Designing a minibinder for L-dopachrome isomerase

Our target is an arthropod L-dopachrome isomerase, with this sequence: MPVLTVNTNVPADRIPADFLETSSKIVADTLGKPISYVMVHIAAGQQMSFAGDRATPCANCTLSSIGCISASQNKKTSKAISDLLDSKLAIPSDRMYINFVDLQPCNVGFNGSTF

Our starting binder has this sequence: SFERDVRAILRILERKLPHLKGKLDPTRAEIREFRREARRAVLEYARRHGVVFDDIDQAVNRLEALFFQI

Here is the predicted structure of the unmutated complex.
Amino acid sequence: MPVLTVNTNVPADRIPADFLETSSKIVADTLGKPISYVMVHIAAGQQMSFAGDRATPCANCTLSSIGCISASQNKKTSKAISDLLDSKLAIPSDRMYINFVDLQPCNVGFNGSTF
Amino acid sequence: SFERDVRAILRILERKLPHLKGKLDPTRAEIREFRREARRAVLEYARRHGVVFDDIDQAVNRLEALFFQI
């Protein structure tokens, strides 16, 4: 059930048409999880600053998952997501934060209940 | 306990649904098949072992998560 959320000042018209598909594959492959349960959300054109700079591309991201959140895995996932955002959205790797959230099954709603 | 009961049911489903075990990208139809069989297994297990599940939908969701590693 991994969920990647990306908030960025990159304008909406600069988001590649296949970004959601491409990022979903990277998340699934990086975590070793089925793509059928991956969600990706991107909010483009947002009012944001990083180091007082509003114009240069930046991103505020969260990756939540039931498991596959650890010191060693997070380094791999951070690299994969950073490379994705840099190559696809031209966001420099030092202008993004990714918050990793390990979720317990009982704290994730699904099909009108929890896991 | 819930965790112990779910693991016992998981083993039953792995034997019953070998064509789905280890599948990395199940189709929507395969997920529906799994959920039907999981619900039946939960209800049968509860009847046979005198167990009450507070939320059968949660048990089915947990089995789906464990079976497909979601």

The structures and binding effects are all computed, not measured, and may be mistaken.

We begin with leucine in place of Ala65, in the binder's third helix. In this variant, predicted recognition of the target is better. Alanine touches only the target's Phe115, while leucine also reaches Ile66 and Pro105, so it probably fills a hydrophobic patch more completely. Leucine stays, and this becomes our baseline, the best design so far.

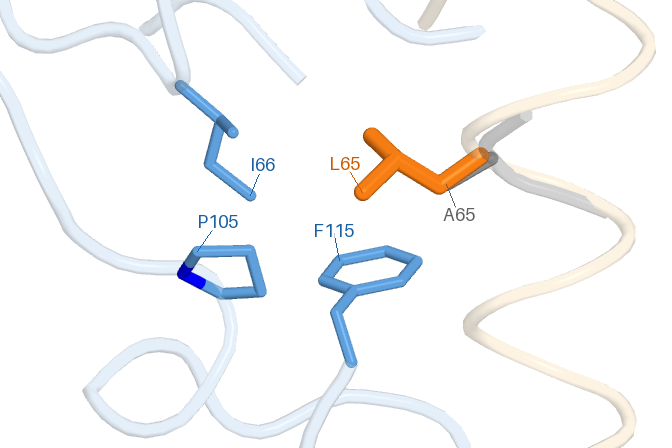
Leucine (orange) in place of Ala65 (gray), with the target's Ile66, Pro105 and Phe115 in blue. Only one of the repeated predictions is pictured each time, with dashes for its possible hydrogen bonds; the text goes by what most predictions agree on, which may be fewer bonds.

Next come lysine in place of Arg35, in the second helix, and serine in place of Glu64, in the third. Here the pair lowers predicted binding. Arginine and lysine both merely graze the target. Glutamate, though, lies against the target's Tyr37 and hydrogen-bonds to it, whereas serine holds no lasting contact. That loss is the likelier cause, although the replacements come together.

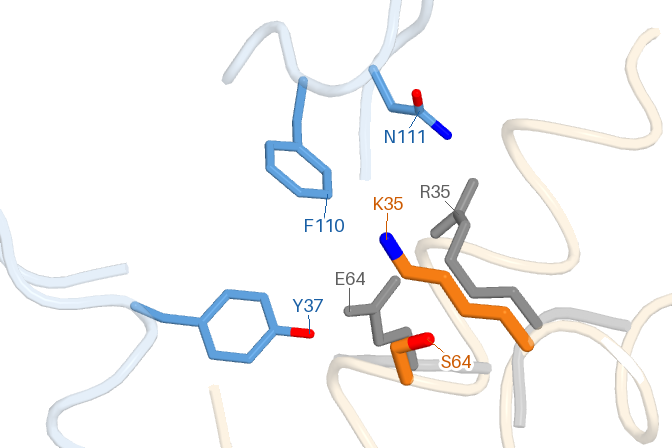
Serine in place of Glu64 and lysine in place of Arg35, with target residues Tyr37, Phe110 and Asn111.

Now take lysine in place of Arg35 with phenylalanine in place of Ile70, at the binder's tail. This variant is expected to be a weaker binder than the baseline. Lysine makes no stable contact. Phenylalanine keeps the backbone bond to the target's Met1 and the contact with Tyr37, adds packing against Met1, Pro34 and Phe115, and bonds through its backbone to Lys33. These richer contacts don't explain the decline.

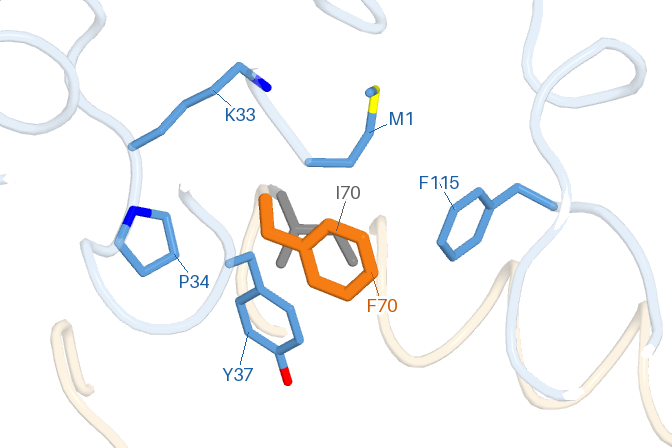
Phenylalanine in place of Ile70, with target residues Met1, Lys33, Pro34, Tyr37 and Phe115.

Relative to the baseline, aspartate in place of Ile31, in the second helix, seems to disfavor the modelled complex. Isoleucine rests against the target's Tyr37, and aspartate hydrogen-bonds to it instead. Perhaps that bond doesn't repay the cost of drawing a charge out of water. The binder's Asn61 also stops packing against the target's Phe110.

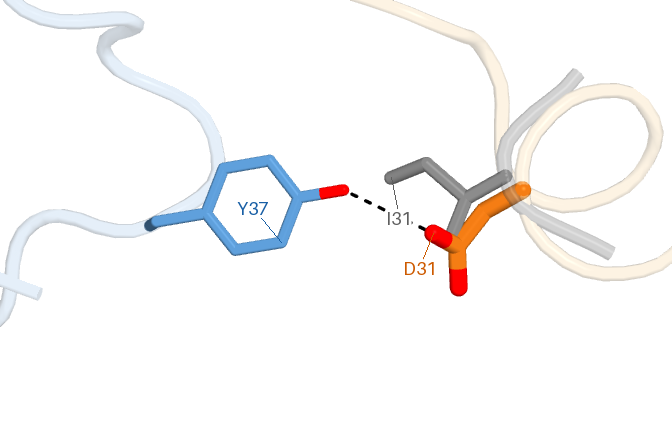
Aspartate in place of Ile31, with the target's Tyr37.

Swap in serine in place of Ile31 and valine in place of Glu64, and the binder ends up weaker in the prediction. Serine only brushes the target's Tyr37, and valine touches the ring but cannot bond to its hydroxyl. Both loosen the hold on the same tyrosine, so we can't divide the blame.

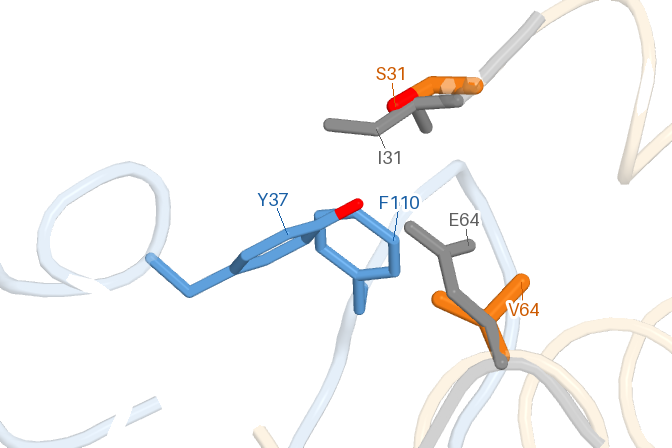
Valine in place of Glu64 and serine in place of Ile31, with target residues Tyr37 and Phe110.

In the variant with asparagine in place of Asp55, in a binder loop, predicted recognition is intact. Either side chain hydrogen-bonds to the target's Ser113, which suggests that the negative charge is dispensable. With no clear gain, the baseline keeps aspartate.

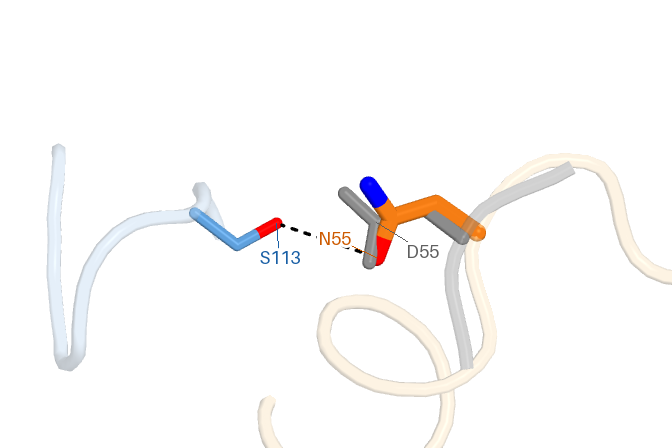
Asparagine in place of Asp55, with the target's Ser113.

Back in the third helix, leucine in place of Asn61 lowers computed binding. Asparagine hydrogen-bonds to the target's backbone at Phe110 and Thr114, and sits against Phe110 and Phe115. Leucine, similar in size, packs against all of these and Ser113, but its side chain makes no hydrogen bonds. It probably leaves those polar backbone groups without a partner.

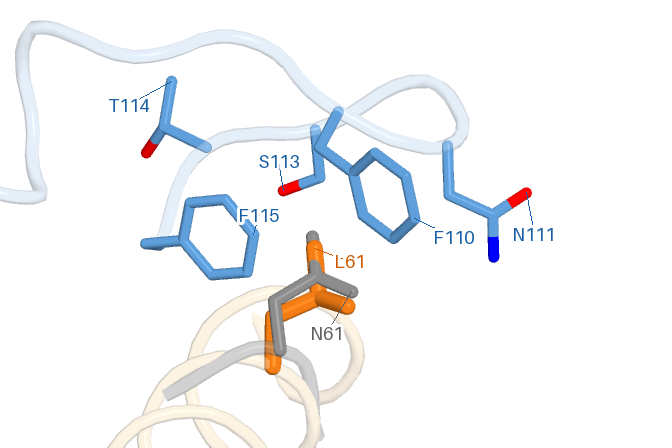
Leucine in place of Asn61, with target residues Phe110, Asn111, Ser113, Thr114 and Phe115.

The variant with glutamate in place of Asn61 and leucine in place of Arg62 is predicted to be a far weaker binder. In the baseline, asparagine makes those backbone bonds and arginine lies across the target's Pro105 and Phe115. With both replaced, the binder can't be placed reliably on the target, so we have no new contacts to read and can't single out either change.

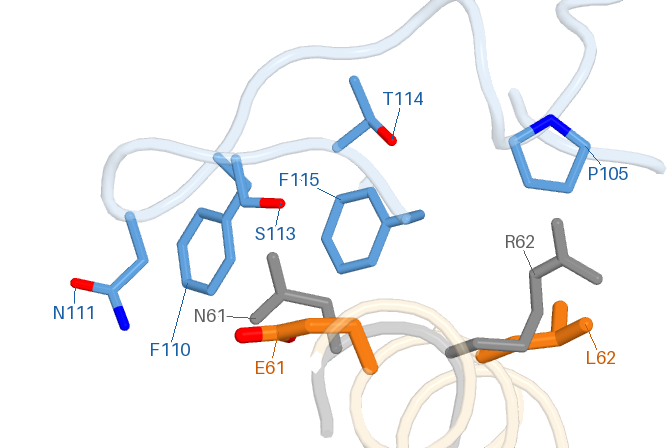
Glutamate in place of Asn61 and leucine in place of Arg62, with target residues including Pro105, Phe110, Thr114 and Phe115.

Leucine in place of Pro26, in the loop before the binder's second helix, seems to favor complex formation in the model. Its own contact is unchanged, a hydrogen bond from its backbone to the target's Ser36. But the binder's Leu24 now meets the target's Pro34 and pairs backbone to backbone with Ile35. The target's Tyr37 gains the binder's Phe68 as a partner and loses Ile31. Removing the rigid proline plausibly lets the loop settle along the target. We carry Leu26 forward.

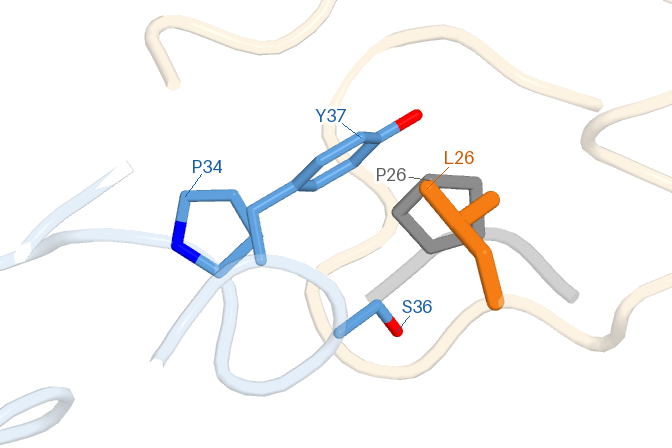
Leucine in place of Pro26, with target residues Pro34, Ser36 and Tyr37.

Put glutamate in place of Arg62 and glutamine in place of Ile70, and we end up with a far weaker predicted binder. Glutamate only skims the target's Pro105 and Phe115, where arginine had rested on that ring. Glutamine gives up the tail's backbone bond to the target's Met1 and its packing against Tyr37 and Phe115. The target's Thr114 also loses its bond to the binder's Gln58. Either replacement, or both, could be responsible.

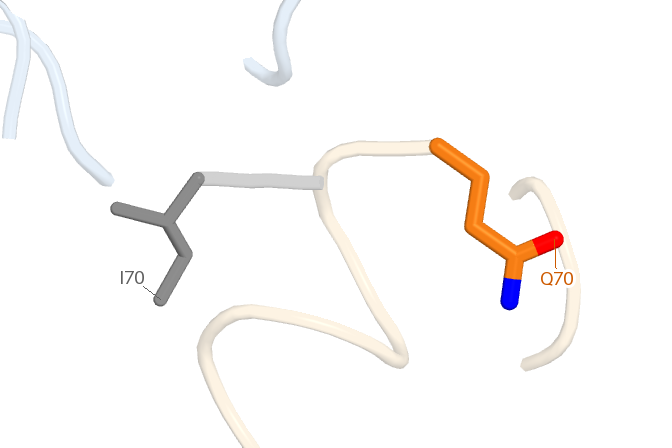
Glutamine in place of Ile70, with the old binder laid onto the new pose and no target residue close enough to draw.

With glycine in place of His19, in a binder loop, computed recognition is essentially unchanged. Neither residue holds on to the target. Elsewhere, the binder's Glu64 and Ile70 pick up the target's Phe110 and Pro34, respectively, to no evident benefit. The baseline stands.

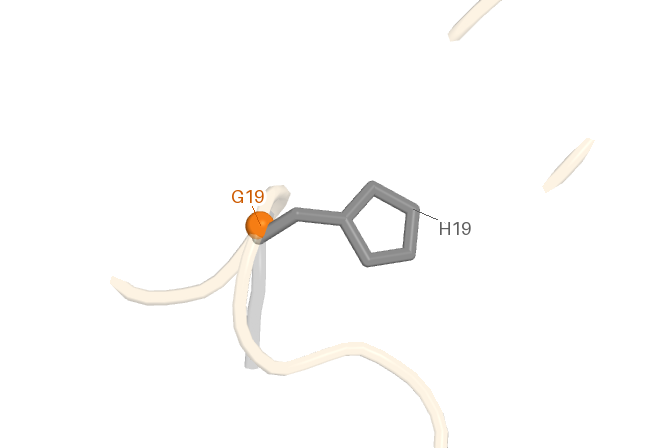
Glycine in place of His19, with no target residue near enough to show.

Now we combine glycine in place of His19 with tyrosine in place of Leu24. Here the pair raises predicted binding. Tyrosine keeps leucine's backbone pairing with the target's Ile35, trades contact with Pro34 for Ala28 and Ile35, and hydrogen-bonds to Asp29. The binder's Asp25 also gains a bond to the target's Ser36. Since glycine alone makes little difference, tyrosine probably earns the credit, with a ring for the nonpolar surface and a hydroxyl for the acid beside it. Both replacements join the baseline.

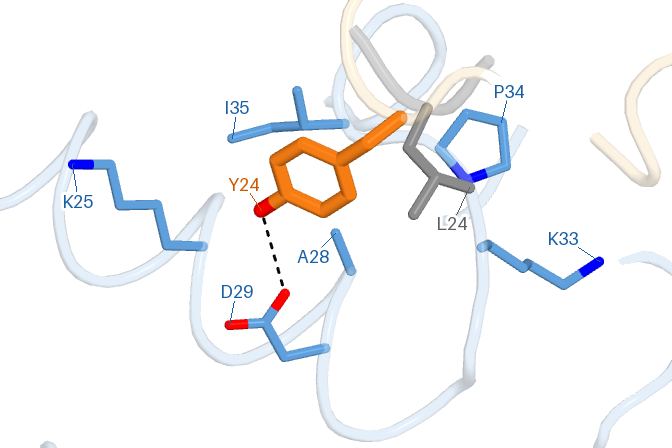
Tyrosine in place of Leu24, with target residues including Ala28, Asp29, Pro34 and Ile35.

As a variant of this baseline, the design with asparagine in place of Tyr24 and methionine in place of Leu65 is expected to bind more weakly. Methionine touches the same target residues as leucine. Asparagine still bonds to the backbone of the target's Ile35, but loses the ring's packing and the bond to Asp29. That points toward position 24, without clearing methionine.

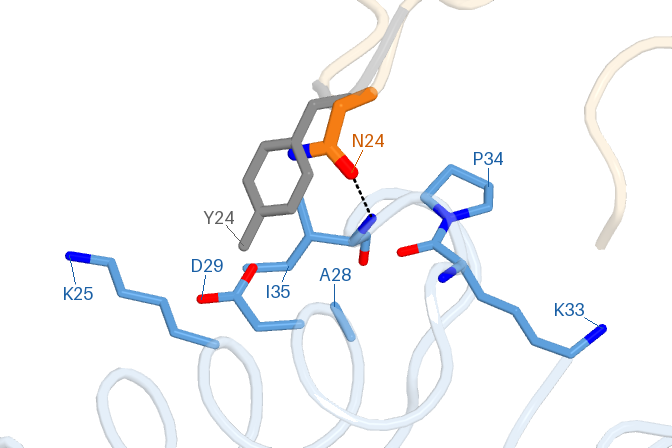
Asparagine in place of Tyr24, with target residues including Ala28, Asp29 and Ile35.

Arginine in place of Gln58, in the third helix, seems to leave modelled complex formation unaffected. Glutamine hydrogen-bonds to the target's Thr114 and the backbone of Phe115, and arginine retains only the packing against Phe115. Those bonds appear less important than they look. We stay with glutamine.

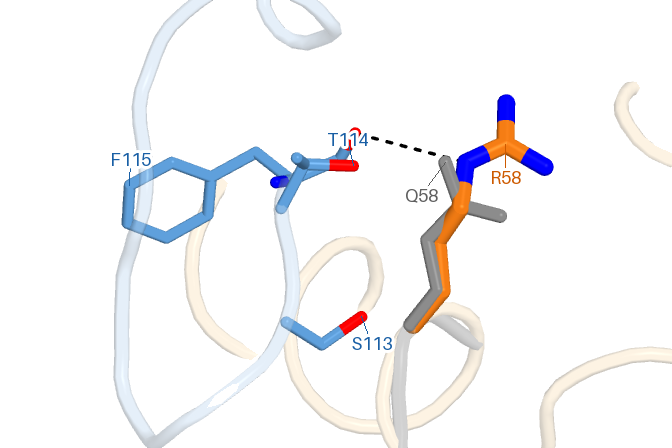
Arginine in place of Gln58, with target residues Ser113, Thr114 and Phe115.

Swap in phenylalanine in place of Glu64, and predicted binding ends up far weaker. The ring lies against the target's Tyr37 and reaches Phe110, but glutamate's hydrogen bond to Tyr37 is gone. The binder's Gln58 and Asn61 lose some packing too. Extra hydrophobic surface apparently can't stand in for the carboxylate.

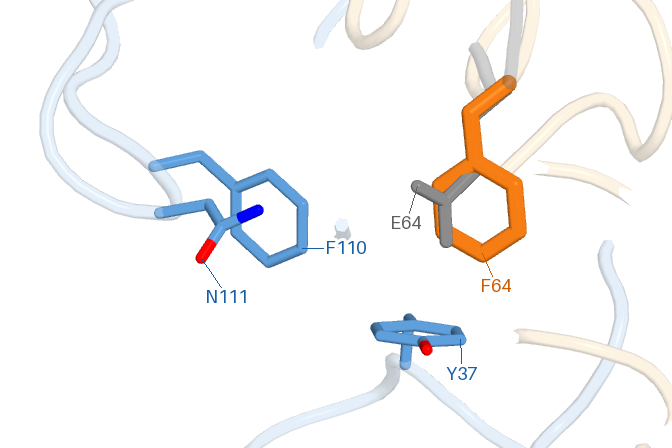
Phenylalanine in place of Glu64, with target residues Tyr37, Phe110 and Asn111.

In the variant with alanine in place of Lys23 and isoleucine in place of Asp25, both loop residues, predicted recognition holds. Position 23 scarcely reaches the target's Pro34 either way. Isoleucine keeps aspartate's contact with the target's Ile35 but drops the bond to Ser36, so that bond looks expendable here. Neither replacement is kept.

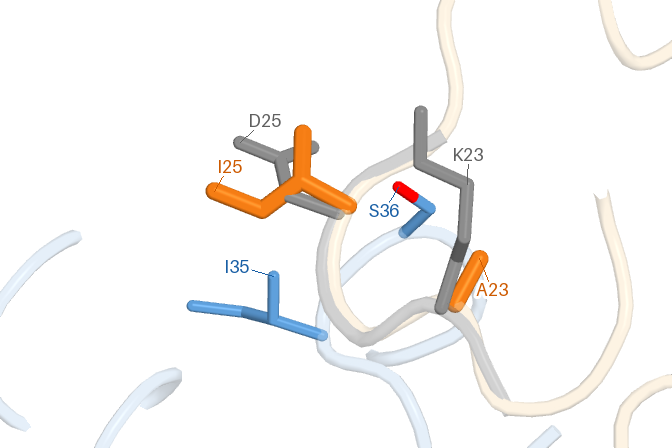
Isoleucine in place of Asp25 and alanine in place of Lys23, with target residues Ile35 and Ser36.

Near the binder's tail, aspartate in place of Gln69 keeps computed binding steady. Glutamine only grazes the target's Lys33 and Pro34, while aspartate forms a salt bridge and a backbone hydrogen bond with Lys33. Competition from water may cancel the benefit. The baseline is unchanged.

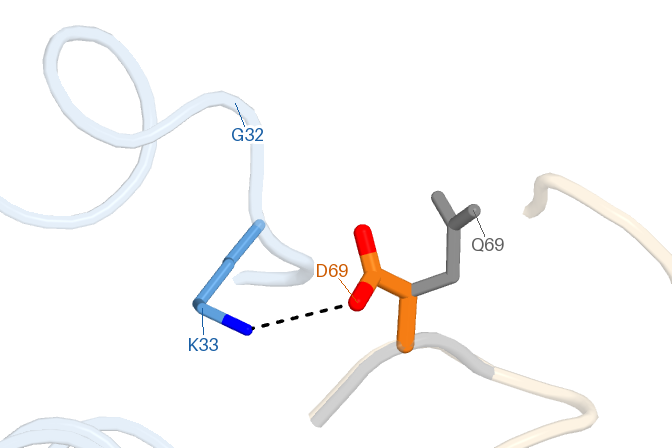
Aspartate in place of Gln69, with target residues Gly32 and Lys33.

The variant with lysine in place of Leu65 is a weaker binder in the model. Lysine still meets the target's Ile66 and Phe115 but lets go of Pro105. A flexible chain with a charged tip probably suits this greasy patch less well than leucine does.

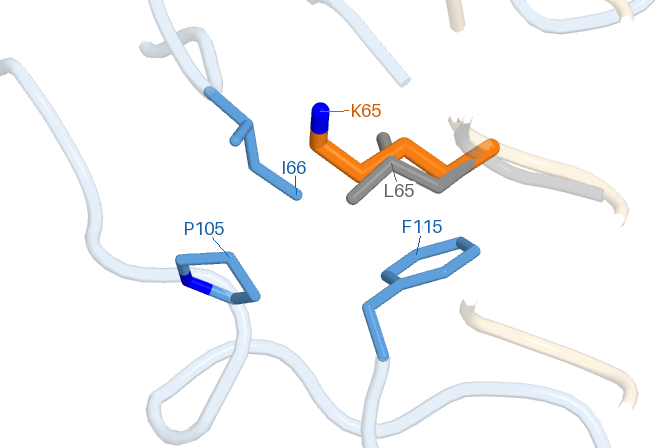
Lysine in place of Leu65, with target residues Ile66, Pro105 and Phe115.

Relative to the baseline, arginine in place of Glu64 seems to disfavor the predicted complex strongly. Like glutamate, it touches and hydrogen-bonds to the target's Tyr37, and it adds Phe110. Yet the binder's loop loses its grip: Tyr24 gives up the target's Ala28 and its backbone pairing with Ile35, and the binder's Asp25 comes off Ile35 too. A bond to Tyr37 is evidently not enough, and the greater bulk or reversed charge may unsettle the fit.

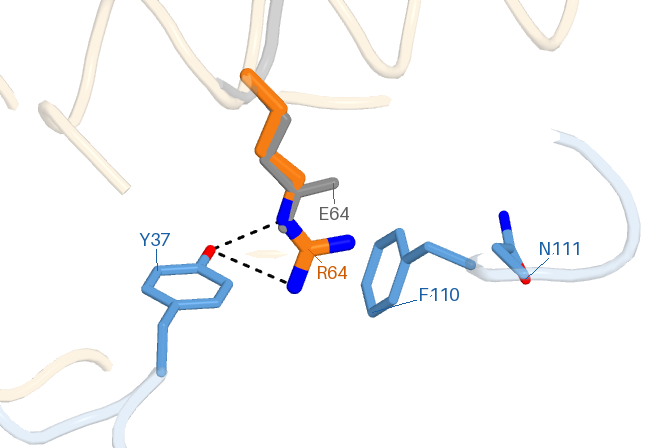
Arginine in place of Glu64, with target residues Tyr37, Phe110 and Asn111.

The best design overall therefore carries glycine in place of His19, tyrosine in place of Leu24, and leucine in place of both Pro26 and Ala65. It is predicted to bind far better than the start, with a confidently modelled interface.

Its sequence is: SFERDVRAILRILERKLPGLKGKYDLTRAEIREFRREARRAVLEYARRHGVVFDDIDQAVNRLELLFFQI

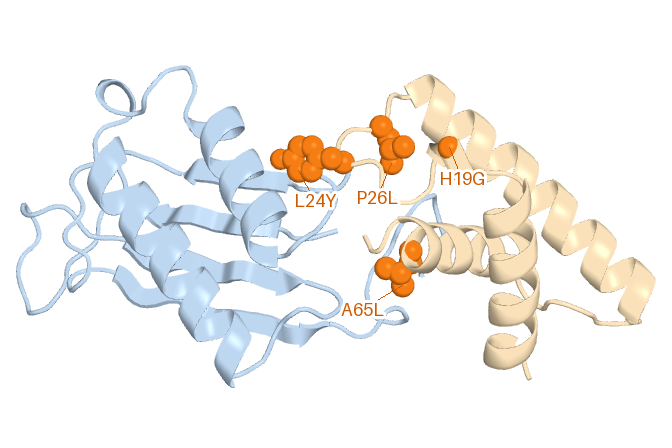
The whole final complex, with the target in pale blue, the binder in pale orange and the side chains that differ from the start as orange spheres.

So what does this target want? On the binder's third helix, the predictions favor a sizeable hydrophobic residue, leucine, at 65, covering the target's Ile66, Pro105 and Phe115. They favor asparagine at 61, to bond with the target's backbone, and glutamate at 64, facing the target's Tyr37. In the binder's loop, they favor tyrosine at 24, against the target's Ala28, Asp29 and Ile35, and leucine over proline at 26. The binder's Arg62 and Ile70 look worth keeping, though they are only ever changed alongside something else. Positions 19, 23, 25, 55, 58 and 69 tolerate the replacements tried.

The predictions steer us away from aspartate at 31, leucine at 61, lysine at 65 and especially a bulky aromatic or positive residue at 64. They favor hydrophobic packing where the target is nonpolar, but not at the expense of the polar side chains at 61 and 64.